A single tryptophan, the only one in its chain, lies among leucines and arginines on a largely helical face of a STAS domain-containing protein from Magnetospirillum. That protein is the target, and the binder is a nanobody (VHH). Every structure and binding outcome described here comes from computational prediction, with none measured in the laboratory.

Target sequence: MGQTLDYKFDGDSIHLSGDLVFDAHPQWRQMLRQMPAPRPNSRIRLDMTGLRQLDAAGLGLLLITHDTLKAQGASLTVTAPQGQVRRVLEVSGFAAMVEIES

Starting nanobody sequence: DVQLVESGGGLVQAGGSLRLSCAASGFTLSSSTSYWGRQAPGKGREWVSGILGDGSLTAYASSVKGRFTISRDNAKNTLYLQMNNLKPEDTALYYCVKIEPDPGSEGIPIDYDYYWGQGTQVTVSS

The predicted pose of the binder on its target:
């Protein structure tokens, strides 16, 4: 059931919608297991246009993903965070390690 | 065997401080991300603070930012949470979490395991 978080692969991007909160952890794990293996210097783009909520637990999921990609020579980019999601990313210090595009 | 053991909890008055420890054995904390979570009575689990494997970045939930500090002593393989200016709302079971990525031959994370401690209780009286 996609009640918390949904995702859709689209070429170089993953489109997120719903809430990236603690209860989204099973969907997040499933998304990560479906990702193709990254090449060194590759970029994984998370489109947050449809993401309505990000809480502290969801930030933990983003940090774990960032750490894992960094260890494999890849990078994470976040695009189009809106409203509350943008505010959380800005105040958490997440932008210091992950490129955020408008 | 992988083990995480939290300590340092207790009863403290509002405005007080506590330092939590999470001793790890069976793996190296600096190999990947670890974090502190908490669960208050009758509420869901809440992420509190995390630190990257190389220590280059720390992050905090907005409810604790400026009051809590995460740190790690690699020589002791121990994760810490310094909690200052404690509030009754901080009352919870605090636990540490380690995620051990297991990327297969196909690359980034096909699978991973969570390791969780049993937690240490923090009770903040008004």
């Amino acid at each position: 059931m996609g009640q918390t978080l949904d995702y859709k692969f689209d070429g170089d991007s993953i489109h997120l919608s719903g809430d990236l909160v603690f209860d989204a952890h099973p969907q997040w794990r499933q998304m990560l297991r479906q990702m193709p293996a990254p090449r060194p210097n590759s970029r994984i783009r998370l489109d947050m246009t449809g993401l309505r909520q990000l809480d502290a637990a969801g930030l933990g999921l983003l940090l774990i993903t960032h750490d894992t990609l960094k260890a494999q020579g890849a990078s994470l980019t976040v695009t189009a965070p809106q409203g509350q999601v943008r505010r959380v990313l800005e105040v958490s210090g997440f932008a210091a390690m992950v490129e955020i595009e408008s | 065997d992988v083990q995480l053991v939290e300590s340092g909890g207790g009863l403290v008055q509002a405005g007080g401080s506590l330092r939590l420890s999470c001793a790890a054995s069976g793996f190296t904390l600096s190999s990947s991300t670890s974090y502190w979570g908490r669960q208050a009575p009758g509420k869901g689990r809440e992420w509190v603070s995390g630190i990257l494997g190389d220590g280059s970045l720390t992050a905090y939930a907005s409810s604790v930012k400026g009051r809590f500090t995460i740190s790690r002593d690699n020589a002791k393989n121990t994760l810490y949470l310094q909690m200052n200016n404690l509030k009754p709302e901080d009352t919870a079971l605090y636990y540490c979490v380690k995620i051990e990525p297991d990327p297969g031959s196909e690359g980034i994370p096909i699978d991973y395991d969570y390791y969780w401690g049993q937690g240490t209780q923090v009770t903040v009286s008004s």

Residues are numbered sequentially along each chain, without an antibody numbering scheme, and all mutations are in the nanobody. Each trial modifies the best design so far, called the incumbent. The first incumbent is the starting design, which cannot be placed on the target with confidence.

## Trial 1: Y114H

Y114H replaces a CDR3 tyrosine, which has no assignable contacts, with a smaller and more polar ring. Predicted binding is weaker, and the mutation is dropped. The variant has no reliable pose either, so contacts cannot explain the difference.

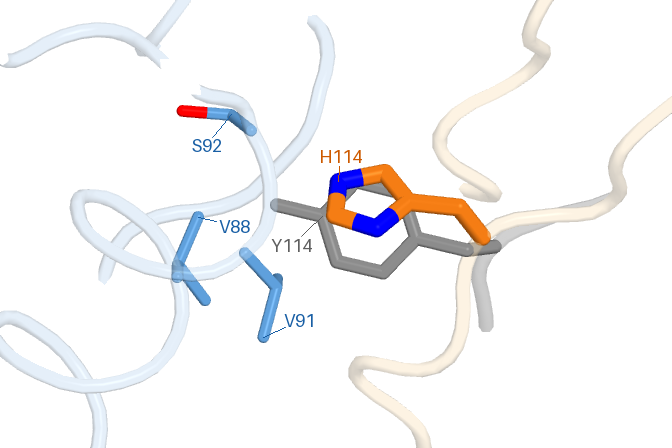
Y114H near target V88, V91 and S92, with the old side chain gray, the new one orange and target residues blue. Throughout, dashed lines are the polar contacts of just the one model drawn; the text goes by what most predictions agree on, which may be fewer bonds.

## Trial 2: I108V/Y112R/Y114S

Three CDR3 residues without known partners change: an isoleucine is shortened, and two tyrosines become arginine and serine. The variant underperforms in silico and remains unplaced. Loss of aromatic surface may matter, but the mutations cannot be judged separately.

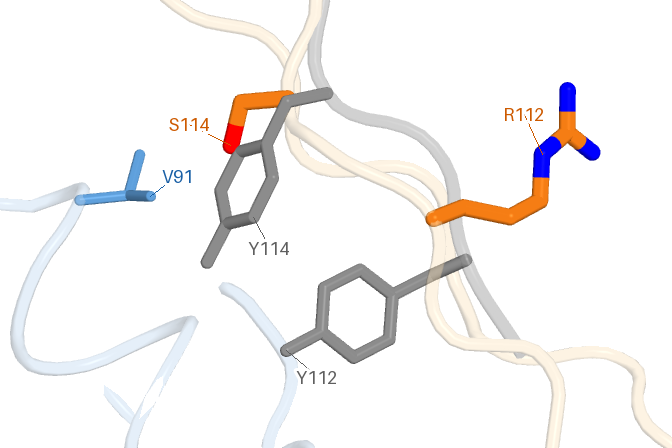
Y112R and Y114S with target V91.

## Trial 3: D111H

D111H removes a negative charge from CDR3, at a position whose partners are still unknown. The design is predicted to bind worse. Its placement stays uncertain, which leaves the cause open.

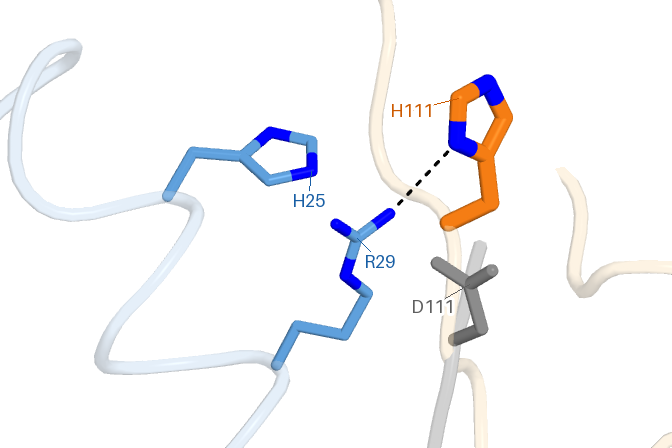
D111H with target H25 and R29.

## Trial 4: G107K/D111Y/Y112D

These mutations add a lysine to CDR3 and swap the order of its neighbouring aspartate and tyrosine. None of the original residues has a defined contact. Predicted binding is weaker, and no dependable interface emerges to show why.

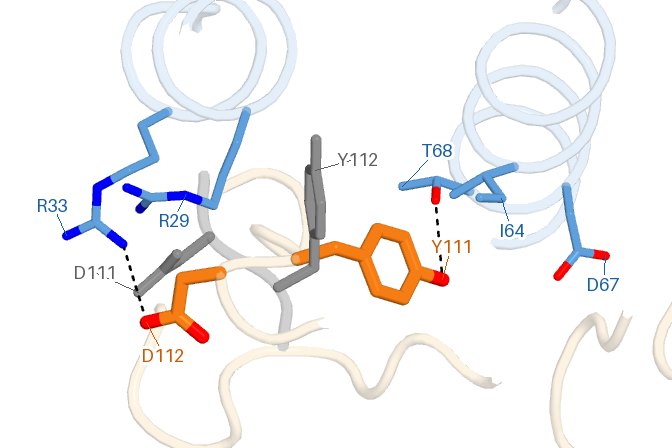
D111Y and Y112D with target R29, R33, I64, D67 and T68.

## Trial 5: T33N/G107F

A CDR1 threonine becomes asparagine and a CDR3 glycine becomes phenylalanine, both at positions with no established contacts. The pair underperforms in silico, again without a trustworthy pose. The starting design remains the incumbent.

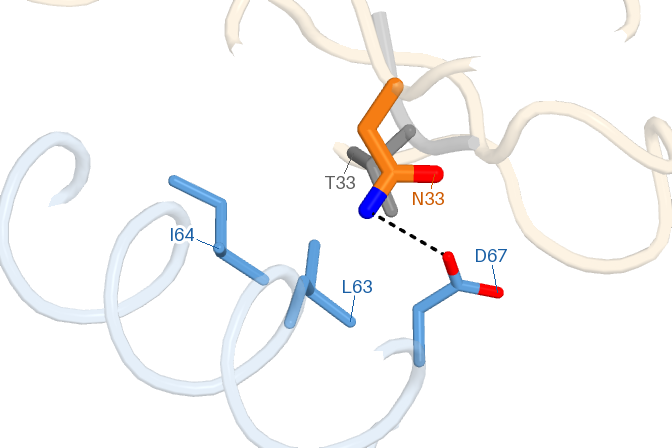
T33N with target L63, I64 and D67.

## Trial 6: P109V/I110K

In CDR3, a proline gives way to valine and the next isoleucine to lysine. Neither old residue has an identifiable partner. The variant is predicted to bind better and becomes the incumbent.

The nanobody now adopts a defined pose. V109 rests against target L32, while K110 lies along target R33 and forms a backbone hydrogen bond with it. Removing proline may let the loop fit the surface, although neither mutation is tested alone.

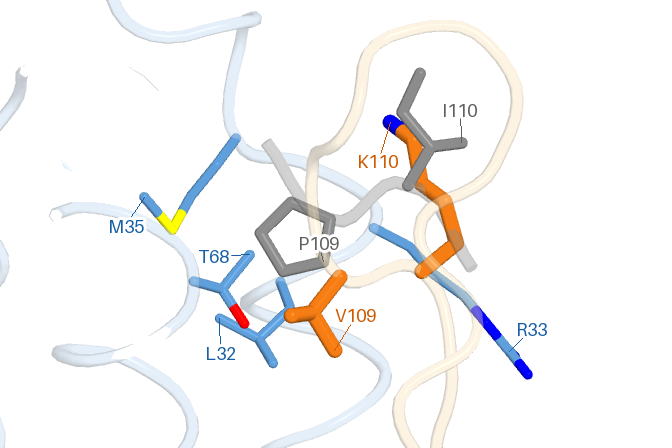
P109V and I110K with target L32, R33, M35 and T68.

## Trial 7: I99S/G107Q

Both mutations lie in CDR3, where I99 sits against target G60 and I64 and G107 has no lasting contact. Predicted binding is much weaker, and the pose becomes uncertain. Serine probably leaves uncovered the nonpolar patch that isoleucine fills, and replacing glycine may also restrict the loop.

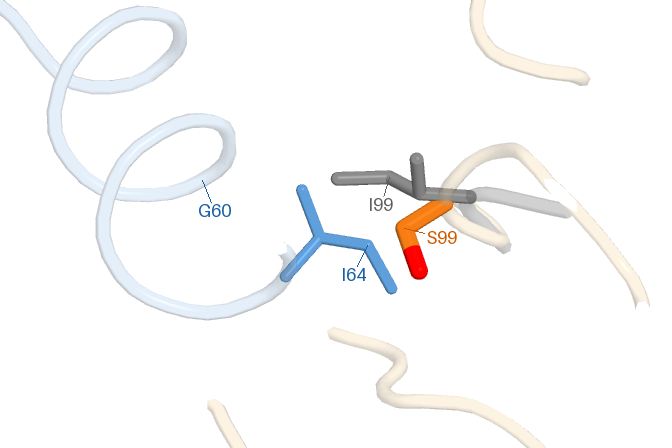
I99S with target G60 and I64.

## Trial 8: A59Y/E106M/Y114G

A59, in CDR2, touches target M97. In CDR3, E106 only grazes target A37, whereas Y114 leans on target L61 and hydrogen-bonds to the backbone of target A57. The triple mutant underperforms badly in silico and cannot be placed reliably. Glycine removes the side chain behind Y114's contacts, and a tyrosine at 59 may be too large, so either could be responsible.

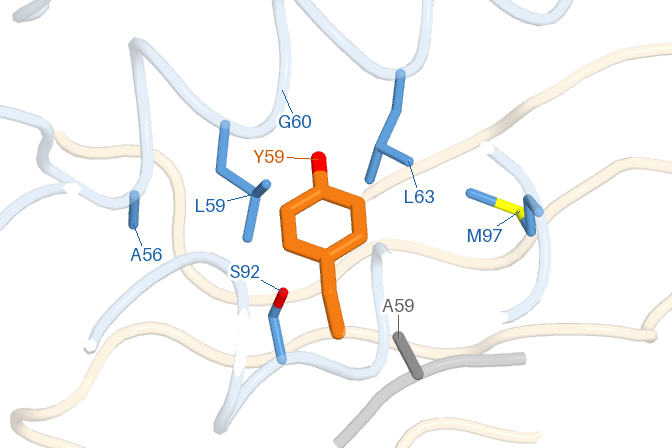
A59Y with target A56, L59, G60, L63, S92 and M97.

## Trial 9: T33K/K110Y

The binder's T33 contacts target L63 and hydrogen-bonds to target D67, partly through backbone, while K110 lies against target R33 with a backbone hydrogen bond. With lysine and tyrosine in their places, the design is predicted to bind far worse. The defined pose disappears. Lysine could in principle pair with target D67, but it may be too long for this spot, and the tyrosine's share is unknown.

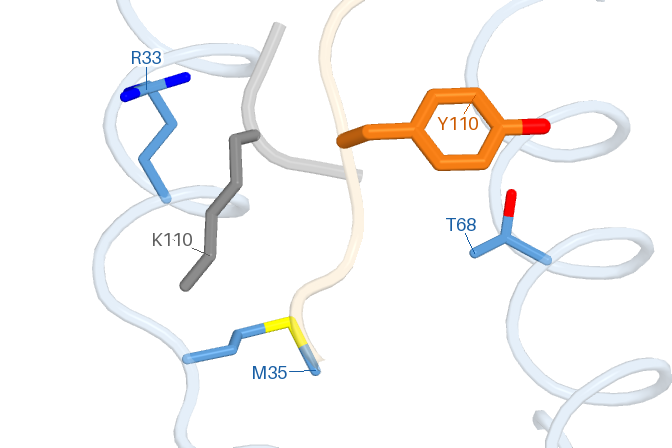
K110Y with target R33, M35 and T68.

## Trial 10: T33N

T33N now appears alone, replacing the threonine that meets target L63 and D67. Predicted binding is far weaker, with no dependable pose. Asparagine can also form hydrogen bonds, so that ability is evidently insufficient. The position may instead depend on threonine's compact, branched shape and its methyl group.

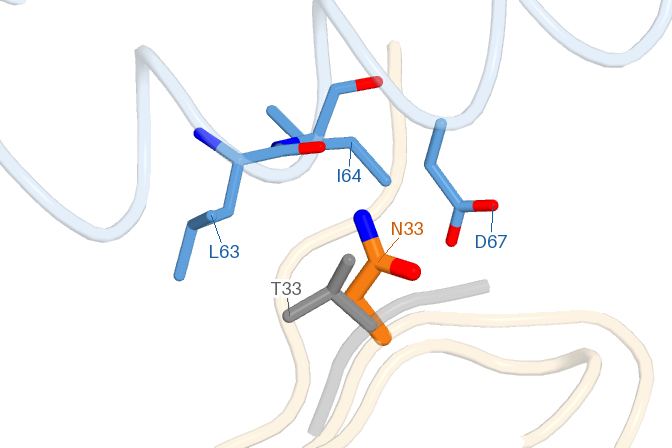
T33N with target L63, I64 and D67.

## Trial 11: T33V/K110I/D111E

Valine replaces the same threonine beside target L63 and D67. K110, which contacts target R33, returns to isoleucine, and D111, salt-bridged to target R29 and R33, is lengthened to glutamate. The combination outperforms the incumbent in silico and is carried forward.

V33 gives up the hydrogen bonds but nestles against target L63 and I64. I110 meets target L32, T68 and L69, and E111 keeps the salt bridges. Elsewhere, the binder's Y35, L52 and Y112 gain contact with target A56, D67 and I64, respectively. Its L52 leaves target H66, and its D54 and S56 lose their polar links to target K70. Better nonpolar packing plausibly outweighs these losses, though no single mutation can take the credit.

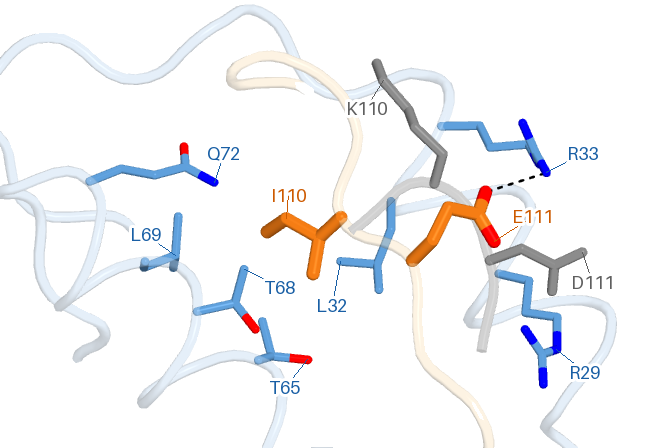
K110I and D111E with target R29, L32, R33, T65, T68, L69 and Q72.

## Trial 12: L57Q

L57, in CDR2, only brushes target A96 and M97, and glutamine offers a polar tip in its place. Predicted binding is much stronger, and the variant becomes the incumbent.

Q57 hydrogen-bonds to target H66 while lying against target M97. Around it, the binder's V33 gains contact with target D67 and its L52 regains target H66, while framework W47 trades target L63 for F94. Glutamine probably suits this mixed surface because its methylene groups can meet the methionine while its amide reaches the histidine.

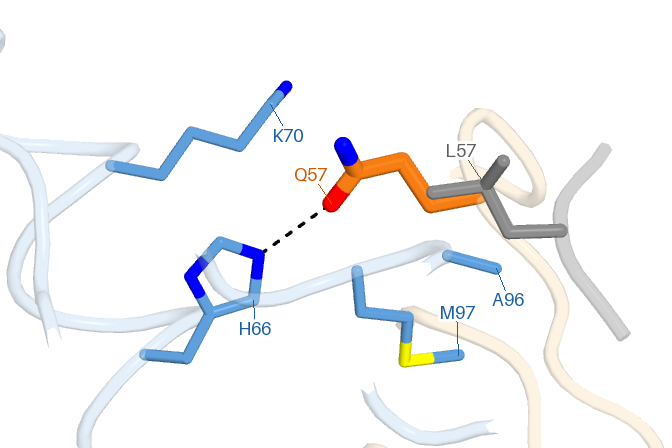
L57Q with target H66, K70, A96 and M97.

## Trial 13: L52Y/P101N/Y112F

L52, in CDR2, spans target L63, H66, D67, K70 and M97. In CDR3, P101 touches target I64, and Y112 lies among target H25, W28, R29, L32 and L61, with a hydrogen bond to H25 and a backbone one to R29. The variant is predicted to bind much worse.

Y52 retains only target D67, now with a hydrogen bond. N101 keeps target I64 and adds a hydrogen bond to target T68, while F112 loses target H25. The binder's V33, Y35 and W47 also shed contacts. The new hydrogen bonds apparently fail to compensate for the lost packing and the missing tyrosine hydroxyl.

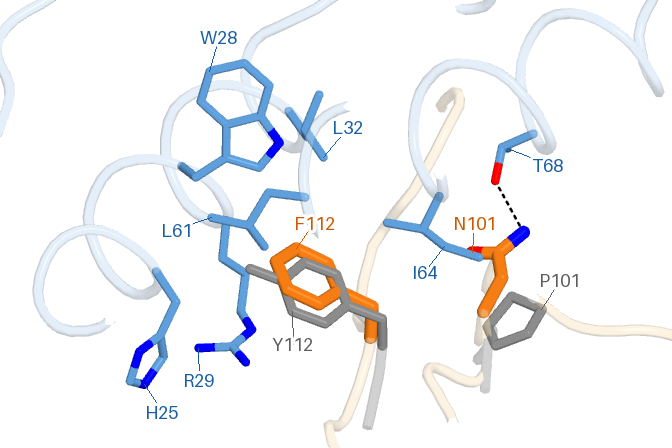
Y112F and P101N with target H25, W28, R29, L32, L61, I64 and T68.

## Trial 14: E111D

E111D shortens the acid that pairs with target R29 and R33. Predicted binding is essentially unchanged, and the incumbent keeps its glutamate. Aspartate makes the same salt bridges, suggesting that charge matters more than reach and that D111E contributed little in trial 11.

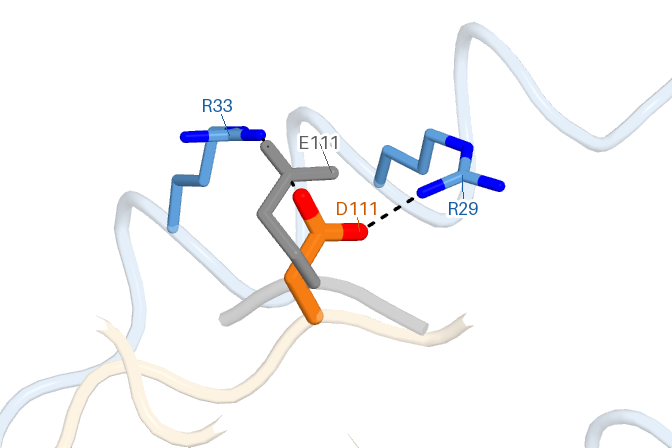
E111D with target R29 and R33.

## Trial 15: V33E/G107D

Acids replace V33, which sits against target L63, I64 and D67, and G107, which has a backbone hydrogen bond to target Q72. The variant falls far short of the incumbent in silico and has no settled pose. Glutamate would put charge against nonpolar residues and beside a like-charged aspartate. That is a likely penalty, though losing the flexible glycine may add to it.

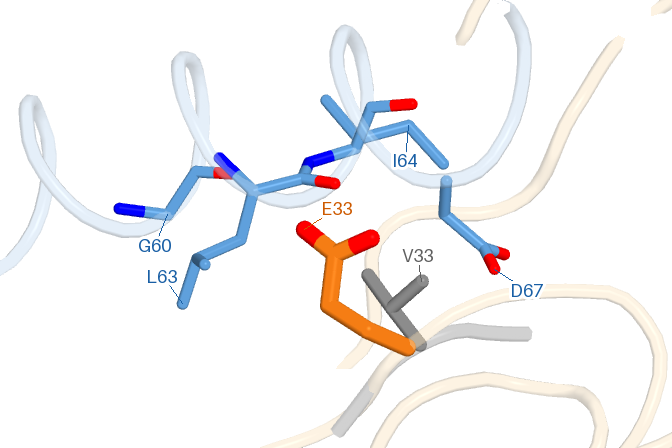
V33E with target G60, L63, I64 and D67.

## Trial 16: S56A/Y112N/Y114D

In the incumbent, S56 of CDR2 hydrogen-bonds to target K70. Y112 occupies its site around target W28, and Y114 contacts target H25, L61 and the backbone of A57. Predicted binding is far weaker after the three substitutions, and the placement is no longer reliable. Small polar residues probably cannot cover the surface that the rings cover, and alanine also lacks serine's hydroxyl.

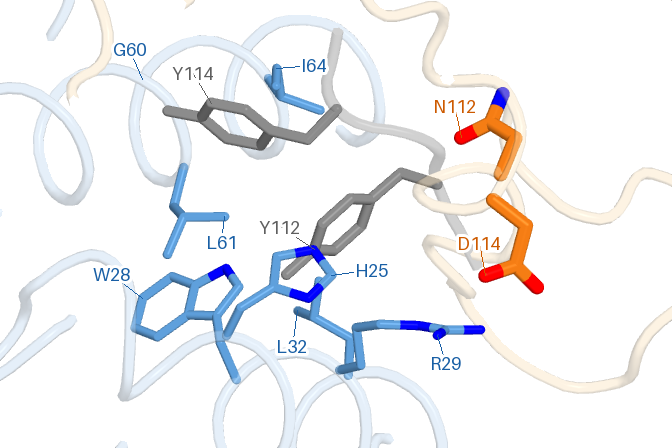
Y112N and Y114D with target H25, W28, R29, L32, G60, L61 and I64.

## Trial 17: S34N/Y112W

S34, in CDR1, makes only glancing contact with target L63, while Y112 is engaged with target H25, W28, R29, L32 and L61. With asparagine and tryptophan at these positions, the design is predicted to bind much worse.

N34 has no persistent partner. W112 keeps the same neighbours and a hydrogen bond to target H25, but loses the backbone bond to target R29. The binder's Y114 even gains contact with target F22 and a hydrogen bond to the backbone of target L61. These modest changes do not readily explain so large a drop.

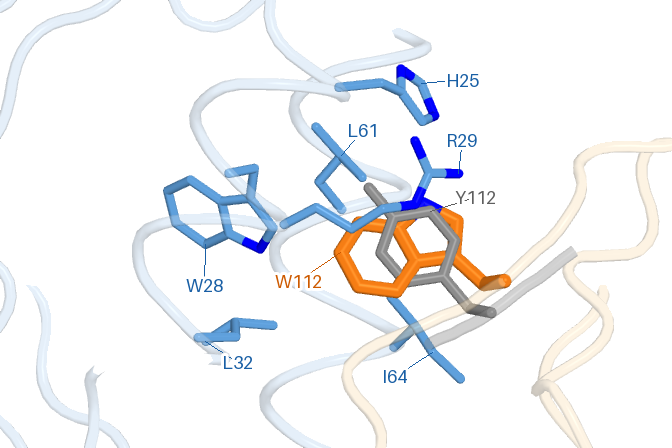
Y112W with target H25, W28, R29, L32, L61 and I64.

## Trial 18: Y35D/I51V/I108V

The binder's Y35, in CDR1, covers target A56 and G60 and hydrogen-bonds to the A56 backbone. I51, in CDR2, scarcely reaches target L63 and M97, and I108, in CDR3, rests on target M35 and P38. The variant underperforms by a wide margin in silico, and its pose is unresolved. Y35D is the most drastic change and the likeliest cause, although the shortened isoleucines may contribute.

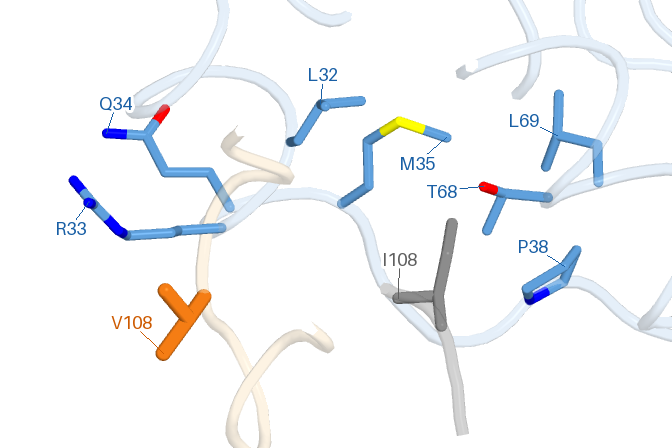
I108V with target L32, R33, Q34, M35, P38, T68 and L69.

## Trial 19: L52I/Q57L

In CDR2, isoleucine replaces the leucine that spans target L63, H66, D67, K70 and M97, while Q57, the partner of target H66 and M97, reverts to leucine. Predicted binding is much weaker, with no reliable placement. The reversion removes the amide that was favored in trial 12. Earlier designs held a pose with L57, however, so isoleucine's different branching probably also fits poorly.

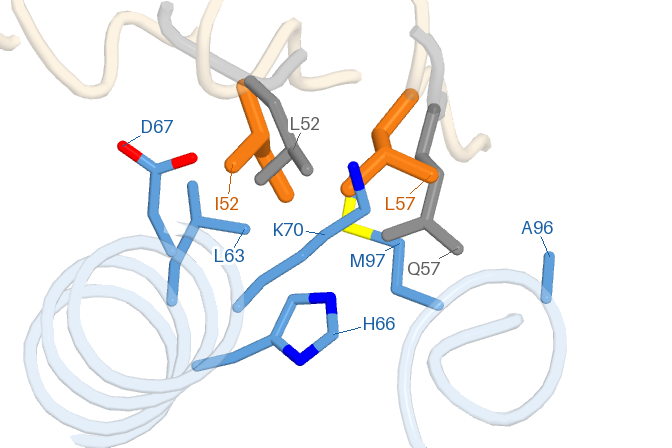
L52I and Q57L with target L63, H66, D67, K70, A96 and M97.

## What the target asks of a binder

The best design overall is the incumbent from trial 12. It carries T33V/L57Q/P109V/D111E, with position 110 back at its original isoleucine. Its modelled interface is confident, and it is predicted to bind far better than the starting design.

Final nanobody sequence: DVQLVESGGGLVQAGGSLRLSCAASGFTLSSSVSYWGRQAPGKGREWVSGILGDGSQTAYASSVKGRFTISRDNAKNTLYLQMNNLKPEDTALYYCVKIEPDPGSEGIVIEYDYYWGQGTQVTVSS

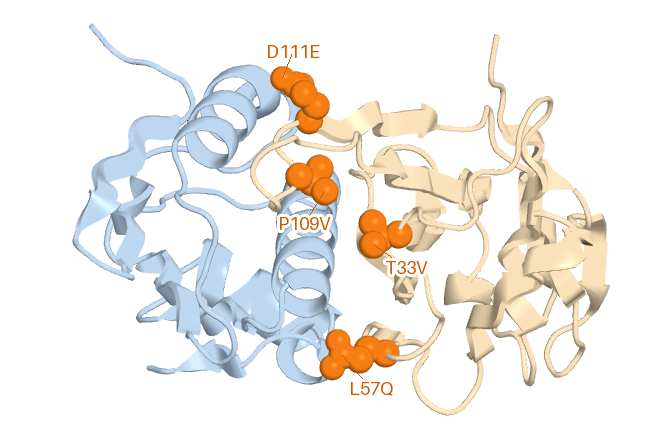
The final complex, with the target pale blue, the binder pale orange and side chains that differ from the start as orange spheres.

The predictions favor nonpolar coverage of the target helix that carries G60, L63 and I64. The binder supplies this through a compact, branched residue at 33, tyrosine at 35, leucine at 52, isoleucine at 99 and proline at 101. Its framework tryptophans extend the surface, W47 against target L59, S92 and F94, and W116 against target F22. In CDR3, the favored arrangement places Y112 beside target H25 and W28, Y114 against target L61, I108 against target M35 and P38, and V109 against target T68.

Polar groups are favored where they have specific partners: glutamine at 57 for target H66, serine at 56 for target K70, and either acid at 111 for target R29 and R33. The predictions argue against asparagine or charged residues at 33, and against designs that replace the interface tyrosines, leucine 52 or glycine 107. Most of these warnings rest on combined mutations, so the firmest lessons are the isolated ones: avoid asparagine at 33, prefer glutamine to leucine at 57, and treat aspartate and glutamate as interchangeable at 111.